The binder, a nanobody, covers a largely helical surface of its target, the TfoX N-terminal domain-containing protein from Cellulomonas cellasea. This surface offers acidic side chains at two separate places, with small nonpolar residues, a histidine and an arginine between them. Structures and binding effects alike were computed, not measured, with binding judged by how favorably a model rated each interface. Residues are numbered sequentially along each chain, not by an antibody scheme.

Target sequence: MTTVAQLRKAALDLPEVEEGTHFGMVSFSIRGRGFAAVTEDGAVQLHMDDQDAELGLAAHPTAERLVRMGRPIGIRVPLADVGGQALNGLVHAAWRSRAPKRLAERAD

Starting binder sequence: QVQLQESGGGLVQPGGSLRLSCAASGDISRILYMGWYRQSPGKQRELVATIFGIGTTIHVYSVKGRFTISRENAKNAWYLQMNSLKPEDTGVYYCHARFYSGGNSWGQGTQVTVSS

In silico complex, binder last:
Amino acid sequence: MTTVAQLRKAALDLPEVEEGTHFGMVSFSIRGRGFAAVTEDGAVQLHMDDQDAELGLAAHPTAERLVRMGRPIGIRVPLADVGGQALNGLVHAAWRSRAPKRLAERAD
Amino acid sequence: QVQLQESGGGLVQPGGSLRLSCAASGDISRILYMGWYRQSPGKQRELVATIFGIGTTIHVYSVKGRFTISRENAKNAWYLQMNSLKPEDTGVYYCHARFYSGGNSWGQGTQVTVSS
């Protein structure tokens, strides 16, 4: 709840983010493209380009690479294992991976 | 555009220490993460250490416990303290910044040579 609330704040503070739900799971998207979702077991799944994903995996030992149809798409990390401030950086990287380039450049 | 300038490289004996500095030409508050890479002759550039804008640090396994990355926001700079240097640490060290926008900036590199 506090951790999910921090995720929600981090995501909704970013431009054009929409919150959704699916079977009670919180998700966030930018222009219809999902970049963050909470799983039932209390992890967050984050879309990231490979450069950012590698650093996220190195920074968080319990994080796992997400693969979809044989392709790496990002990371999965238990919310309990991510400090609130580290979460902000990861969420921003996830949003950027799905945001239009022009919009991502302005978010600086 | 943010430009990066390394300093502090040089020749040192095994077991010695060096401190690398990276000075940025602009505001580093918009950097998602910043760090150091190195390139040995005949090899690809590889990560050494990274610090996120929020303070979380990463060190690659071969330097963990010997190198420490830090930053100084007031000076728009970050540092790599290198202790207990080994010949395998020899290479050109590059500072690096990854922006929230997805852009990258690289320094020109500074040579570190560790030899007996």

In the starting model, the first binder loop (CDR1) placed Arg30 at target Asp108, Leu32 on target Gly89 and Ala93, and Tyr33 at target Asp52 and Leu55. From CDR2, Thr50 and Phe52 packed on Leu55, and Ile58 on Ala59. From CDR3, Arg98 formed salt bridges with target Asp49 and Asp52 and hydrogen-bonded to Gln51, although target Arg96, of like charge, lay close by. Tyr100 packed on target His92, Ser101 met Glu105 and Asp108, and Asn104 hydrogen-bonded to Gln51. This binder was the first reference.

The first round combined two substitutions, Y33K in CDR1 and N104D in CDR3. Tyr33 had hydrogen-bonded to target Asp52 and packed on Leu55; Asn104 had hydrogen-bonded to target Gln51. After Y33K and N104D, the affinity for the target was predicted to be lower, and the reference stood. The model gave no reliable placement for either new side chain. Asp104 may have been unwelcome near the acidic Asp49 and Asp52, but the two effects cannot be separated.

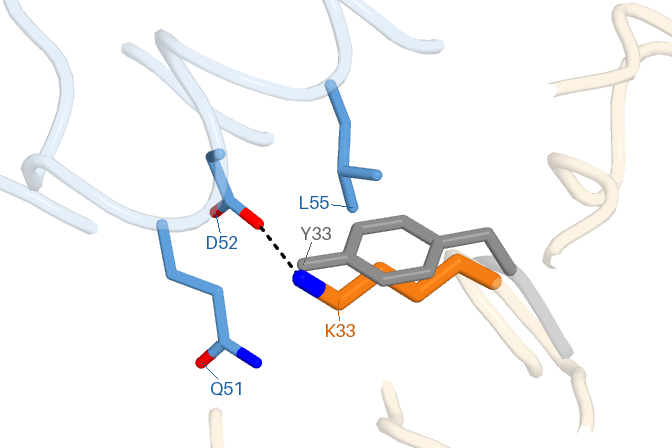
Close-up of Y33K near target residues Gln51, Asp52 and Leu55, with the old side chain in gray, the new one in orange and the target's residues in blue. These views use one predicted model apiece and draw its polar contacts as dashes; only those that persist from model to model count as bonds in the text.

The next round tested Y33R alone, replacing the same tyrosine and its contacts with target Asp52 and Leu55. Following Y33R, this binder was expected to bind the target less tightly, so Tyr33 was retained. The pose was too uncertain to show what Arg33 touched. An arginine could in principle pair with Asp52, so the contacts do not explain the loss.

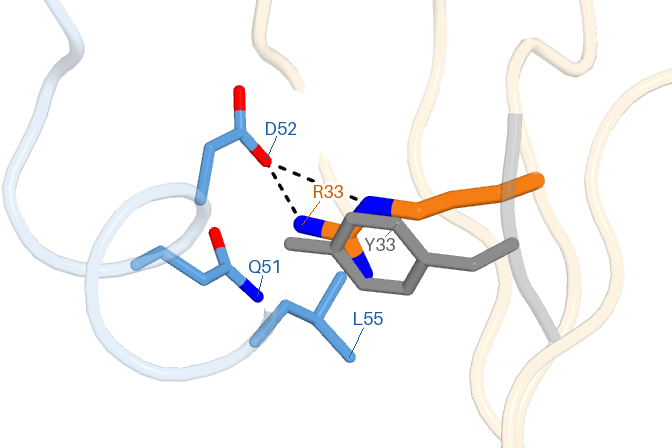
Close-up of Y33R near target residues Gln51, Asp52 and Leu55.

S101G then addressed CDR3. Ser101 had packed on target Glu105 and hydrogen-bonded to Asp108 through both its side chain and its backbone. When introduced into this binder, S101G was predicted to impair binding to the target, and it was not kept. No dependable contacts could be read for Gly101. Glycine has no side chain with which to replace the serine's hydrogen bond, which probably contributed.

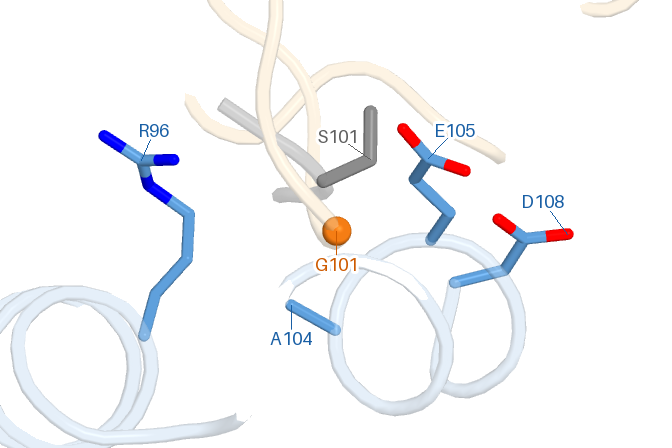
Close-up of S101G near target residues Arg96, Ala104, Glu105 and Asp108.

In the fourth round, L32F replaced the CDR1 leucine that had packed on target Gly89 and Ala93. After L32F, the affinity for the target was predicted to be much higher, and the variant became the new reference. Phe32 packed on target His92, Ala93 and Arg96. Elsewhere, Tyr100 exchanged its packing on His92 for packing on Glu105, and Ile58 lost Ala59. The larger aromatic side chain probably suited this mixed patch better than leucine did.

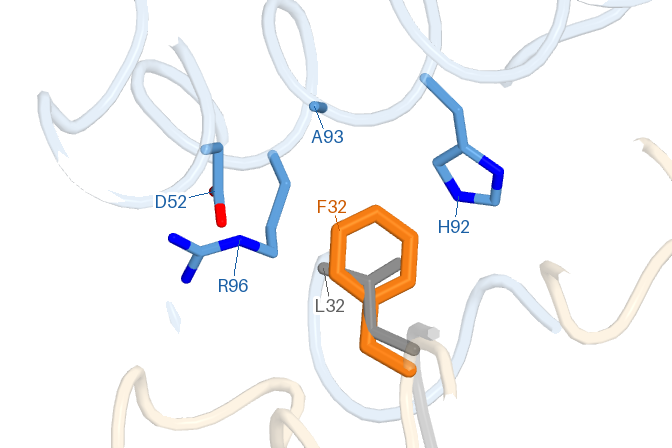
Close-up of L32F near target residues Asp52, His92, Ala93 and Arg96, with the old binder laid onto the new pose.

With Phe32 in place, Y33L was tried. In this reference, Tyr33 hydrogen-bonded to target Asp52 and packed on both Asp52 and Leu55. Following Y33L, this binder was expected to bind the target far less tightly, and the reference was unchanged. No trustworthy pose emerged for Leu33. Leucine could still offer a nonpolar surface to Leu55, but it cannot hydrogen-bond to Asp52, a likely reason for the loss.

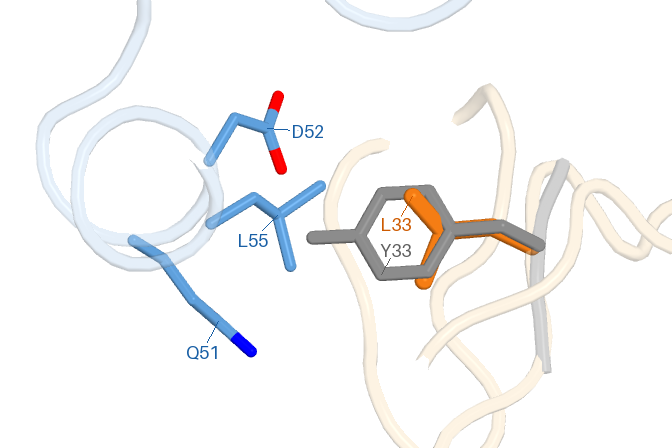
Close-up of Y33L near target residues Gln51, Asp52 and Leu55, with the variant laid onto the earlier design's pose.

Y33R was then repeated beside Phe32, again replacing the tyrosine that met target Asp52 and Leu55. When introduced into this binder, Y33R was predicted to have almost no effect on binding to the target, and Tyr33 stayed in the reference. Arg33 formed a salt bridge with Asp52 and kept the packing on Leu55, while Tyr100 gained packing on target Ala104. The charge pairing plausibly compensated for the lost tyrosine contacts.

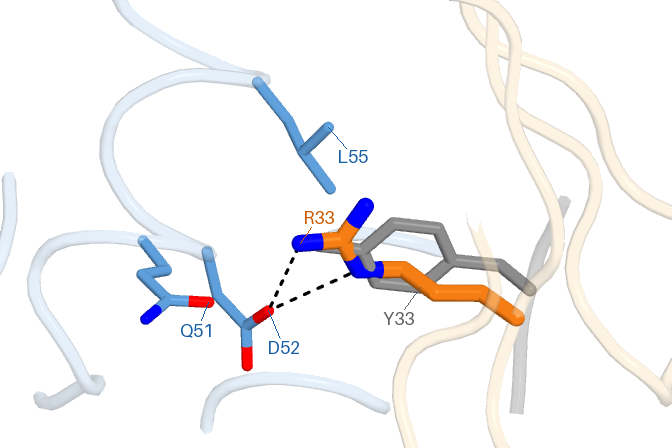
Close-up of Y33R near target residues Gln51, Asp52 and Leu55.

Y100Q came next, in CDR3. Tyr100 packed on target Glu105 and Asp108, and its backbone hydrogen-bonded to Arg96. After Y100Q, the affinity for the target was predicted to be about the same, and the substitution was not carried forward. Gln100 kept the backbone bond and the packing on Glu105, lost the packing on Asp108, and gained a side-chain hydrogen bond to the backbone of Ala107. That polar contact may have offset the loss of the aromatic ring.

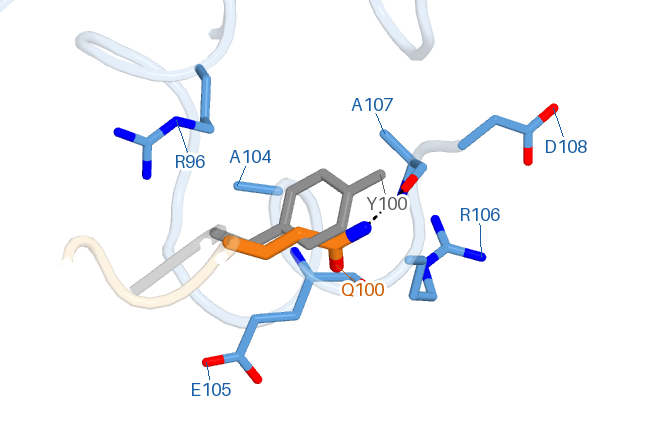
Close-up of Y100Q near target residues Arg96, Ala104, Glu105, Arg106, Ala107 and Asp108.

F32Y returned to the CDR1 phenylalanine, which packed on target His92, Ala93 and Arg96. Following F32Y, this binder was expected to bind the target far less tightly, so Phe32 remained. Tyr32 hydrogen-bonded to the backbone of target Gly89 and packed on Gly89 and Ala93, but no longer on His92 or Arg96. Tyr100 gained His92, whereas Tyr33 lost its packing on Asp52, Leu47 lost Leu55 and Phe52 lost Gly89. The added hydroxyl, being polar, probably favored this less productive arrangement.

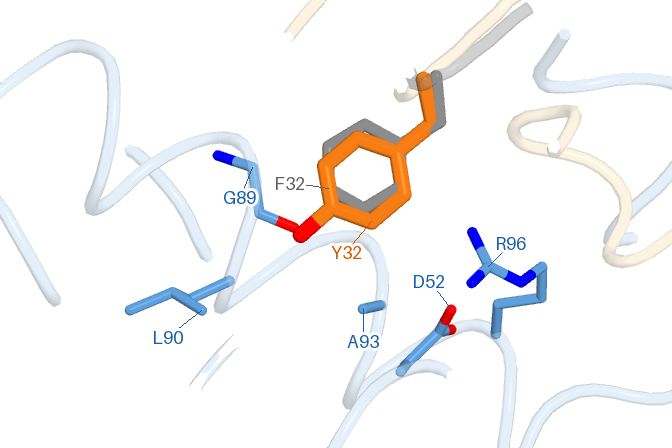
Close-up of F32Y near target residues Asp52, Gly89, Leu90, Ala93 and Arg96, with the old binder laid onto the new pose.

R98L removed the CDR3 arginine that formed salt bridges with target Asp49 and Asp52 and both packed on and hydrogen-bonded to Gln51. When introduced into this binder, R98L was predicted to impair binding to the target severely, and Arg98 was retained. The position of Leu98 could not be modelled with confidence. An uncharged, nonpolar side chain cannot pair with two aspartates, which likely outweighed any relief from the nearby positive charge of Arg96.

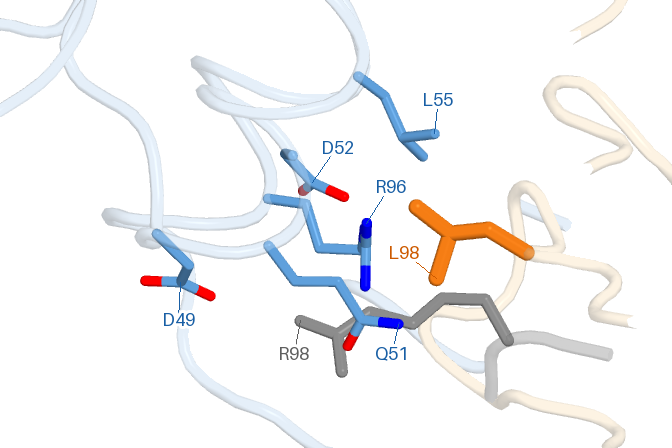
Close-up of R98L near target residues Asp49, Gln51, Asp52, Leu55 and Arg96.

The tenth round paired F32H with Y33D in CDR1. Phe32 packed on target His92, Ala93 and Arg96; Tyr33 hydrogen-bonded to Asp52 and packed on it and on Leu55. After F32H and Y33D, the affinity for the target was predicted to be much lower, and neither was adopted. Neither new contact set was reliable. Asp33 would bring a negative charge toward Asp52, a plausible source of repulsion, but the share due to each substitution is unknown.

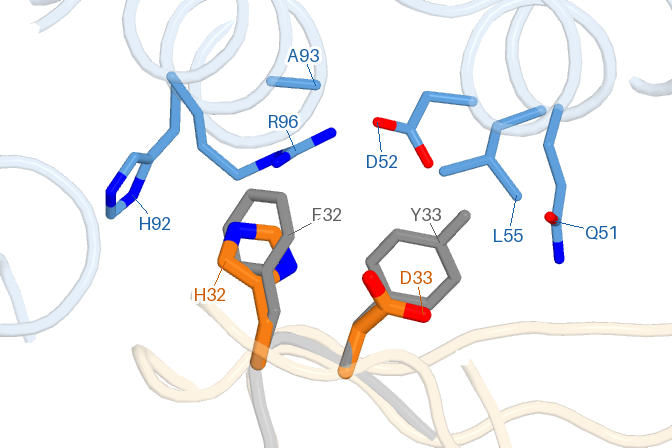
Close-up of F32H and Y33D near target residues Gln51, Asp52, Leu55, His92, Ala93 and Arg96, with the variant laid onto the earlier design's pose.

Another pair, Y33V and T56S, spanned CDR1 and CDR2. Tyr33 had the same contacts with target Asp52 and Leu55, and Thr56 packed on target Gln85. Following Y33V and T56S, this binder was expected to bind the target far less tightly, and the reference held. No firm pose was obtained for Val33 or Ser56. Valine cannot supply the hydrogen bond to Asp52, which may have mattered, though the pair leaves the cause unresolved.

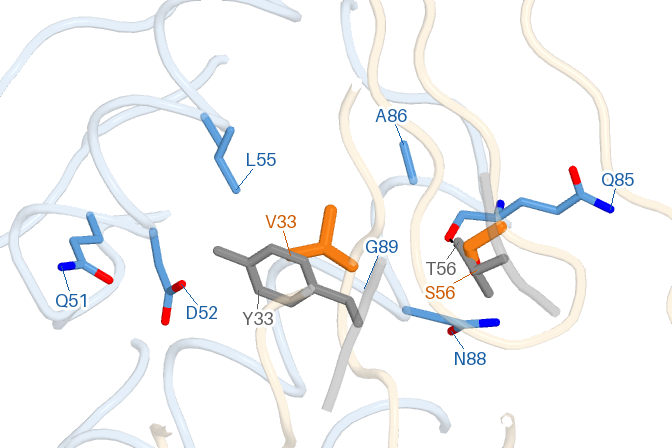
Close-up of Y33V and T56S near target residues Gln51, Asp52, Leu55, Gln85, Ala86, Asn88 and Gly89.

T56Q tested the CDR2 position alone, where Thr56 packed on target Gln85. When introduced into this binder, T56Q was predicted to have little or no effect on binding to the target, and Thr56 was kept. Gln56 packed on Gln85 and Asn88 and hydrogen-bonded to the backbone of Gly89. These extra contacts brought no predicted gain, and the model does not show why.

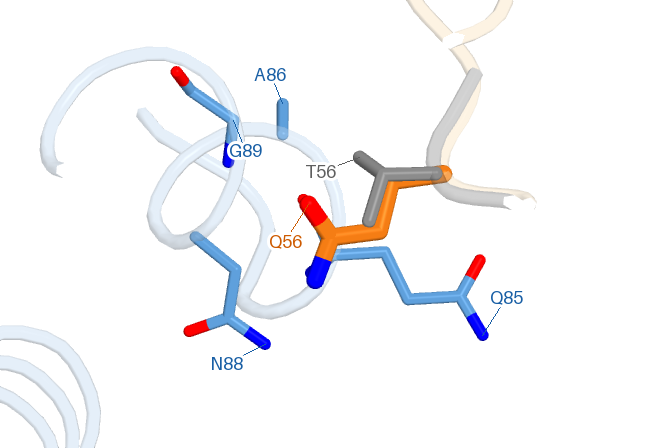
Close-up of T56Q near target residues Gln85, Ala86, Asn88 and Gly89.

Y33N again replaced the tyrosine that hydrogen-bonded to target Asp52 and packed on Asp52 and Leu55. After Y33N, the affinity for the target was predicted to be lower, and Tyr33 stayed. Asn33 made only slight contact with Leu55 and none with Asp52, while Tyr100 gained packing on Ala104. Asparagine is polar but much smaller than tyrosine, which probably explains the weaker contact.

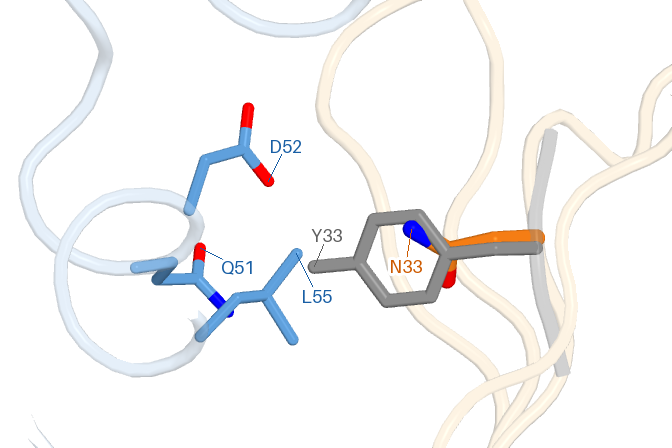
Close-up of Y33N near target residues Gln51, Asp52 and Leu55.

R98N replaced the arginine that bridged target Asp49 and Asp52 and engaged Gln51. Following R98N, this binder was expected to bind the target less tightly, and Arg98 was again retained. Asn98 hydrogen-bonded to target Arg96 instead. Ile58 gained Ala59, the backbone of Phe99 hydrogen-bonded to Arg96, and Tyr100 gained His92, but Tyr33 lost its packing on Asp52. These gains apparently did not repay the loss of the salt bridges, which neutral asparagine cannot form.

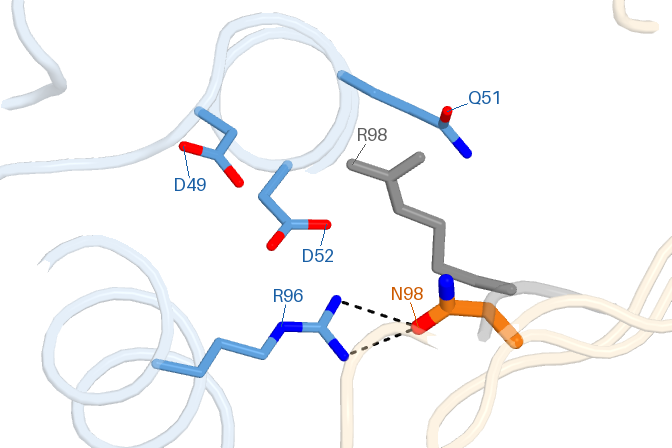
Close-up of R98N near target residues Asp49, Gln51, Asp52 and Arg96.

T56A took the CDR2 threonine, still packed on target Gln85, to a smaller nonpolar residue. When introduced into this binder, T56A was predicted to improve binding to the target, and Ala56 entered the reference. Ala56 packed on target Asn88 rather than Gln85, and neighboring Ile54 also gained packing on Asn88. The smaller side chain may have allowed a closer fit here, although the contacts alone do not establish it.

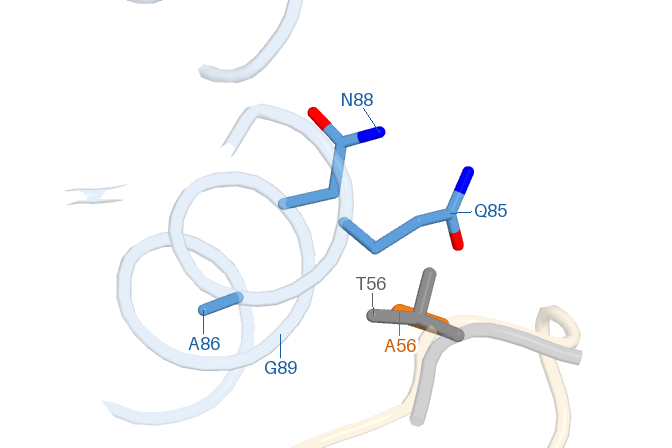
Close-up of T56A near target residues Gln85, Ala86, Asn88 and Gly89.

With Ala56 present, Y33R was combined with G53S in CDR2. Tyr33 still met target Asp52 and Leu55, while Gly53 had no steady target contact. After Y33R and G53S, the affinity for the target was predicted to be higher, and both substitutions were carried forward. Arg33 formed a salt bridge with Asp52 and packed on Leu55; Ser53 only grazed His92. The salt bridge is a plausible contributor, but the gain cannot be assigned to either substitution.

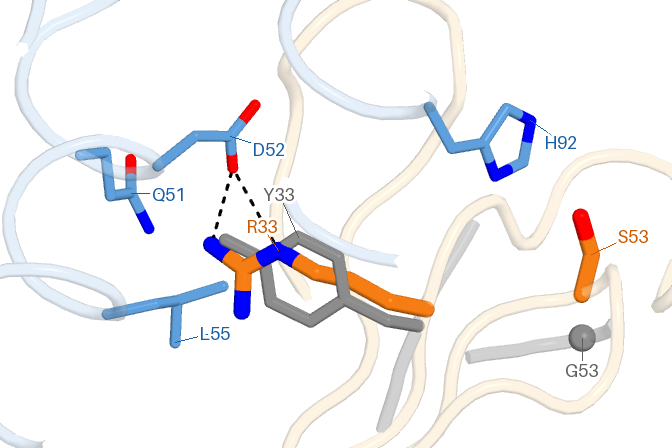
Close-up of Y33R and G53S near target residues Gln51, Asp52, Leu55 and His92.

The following round joined I31V in CDR1 with G55V in CDR2. Ile31 had lightly touched target Asp108, and Gly55 had lightly touched Gln85. Following I31V and G55V, this binder was expected to bind the target far less tightly, and neither was kept. Val31 had no steady contact, whereas Val55 packed on Gln85. Arg33 gained a hydrogen bond to the backbone of Gln51 and Tyr100 gained His92, but Ala56 lost Asn88 and the backbone of Thr57 lost its hydrogen bond to Gln85. The bulk of Val55 may have disturbed CDR2, though the pairing leaves this uncertain.

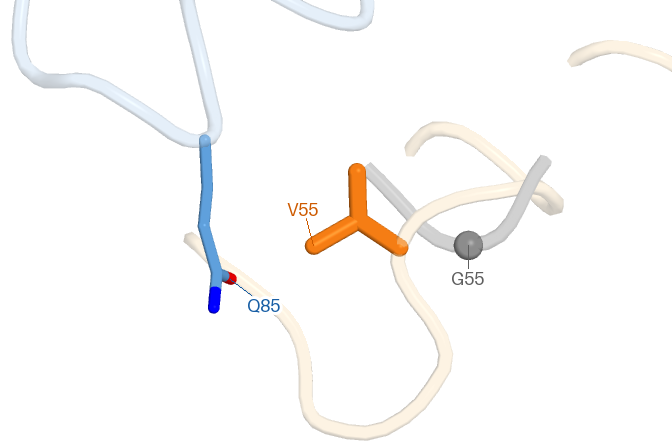
Close-up of G55V near target residue Gln85.

The best design overall was therefore the reference carrying L32F, Y33R, G53S and T56A, with a predicted affinity much higher than that of the starting binder.

Final binder sequence: QVQLQESGGGLVQPGGSLRLSCAASGDISRIFRMGWYRQSPGKQRELVATIFSIGATIHVYSVKGRFTISRENAKNAWYLQMNSLKPEDTGVYYCHARFYSGGNSWGQGTQVTVSS

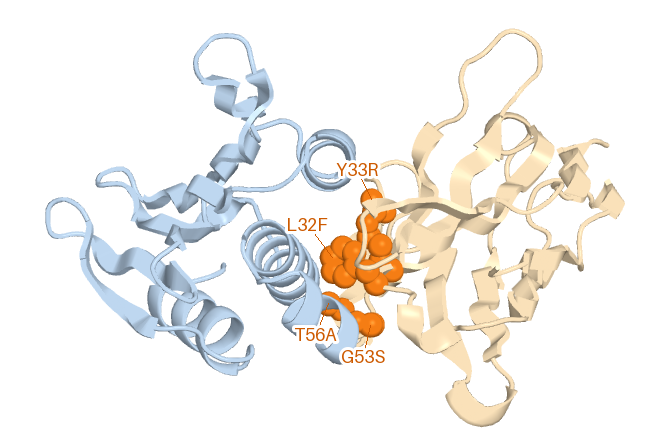
The whole final complex, with the target in pale blue, the binder in pale orange and the side chains that differ from the start shown as orange spheres.

Taken together, the predictions favor a binder that matches each part of this surface with a different chemistry. At position 32, they favor phenylalanine against target His92, Ala93 and Arg96; leucine and tyrosine both fared worse. Position 33 needs a side chain that can engage Asp52 while packing on Leu55. Tyrosine and arginine both served beside Phe32, but arginine did not beside Leu32, so this preference depends on context. Leucine and asparagine were poorer there, and valine, aspartate and lysine appeared only in unfavorable pairs.

Position 98 calls for arginine, whose positive charge answers target Asp49 and Asp52; neither leucine nor asparagine replaced it. Serine is preferred to glycine at position 101, near Glu105 and Asp108, while position 100 tolerated either tyrosine or glutamine. In CDR2, small, nonpolar alanine was favored at position 56 over threonine, and a larger glutamine added contacts without a predicted benefit. Ser53 is acceptable within the best design, but its own value is untested. Valine at position 55 and aspartate at position 104 are best treated with caution, since each was seen only in a losing pair. In general, the predictions advise against giving up the charge pairing with the aspartates, and against counting new contacts as proof of a better interface.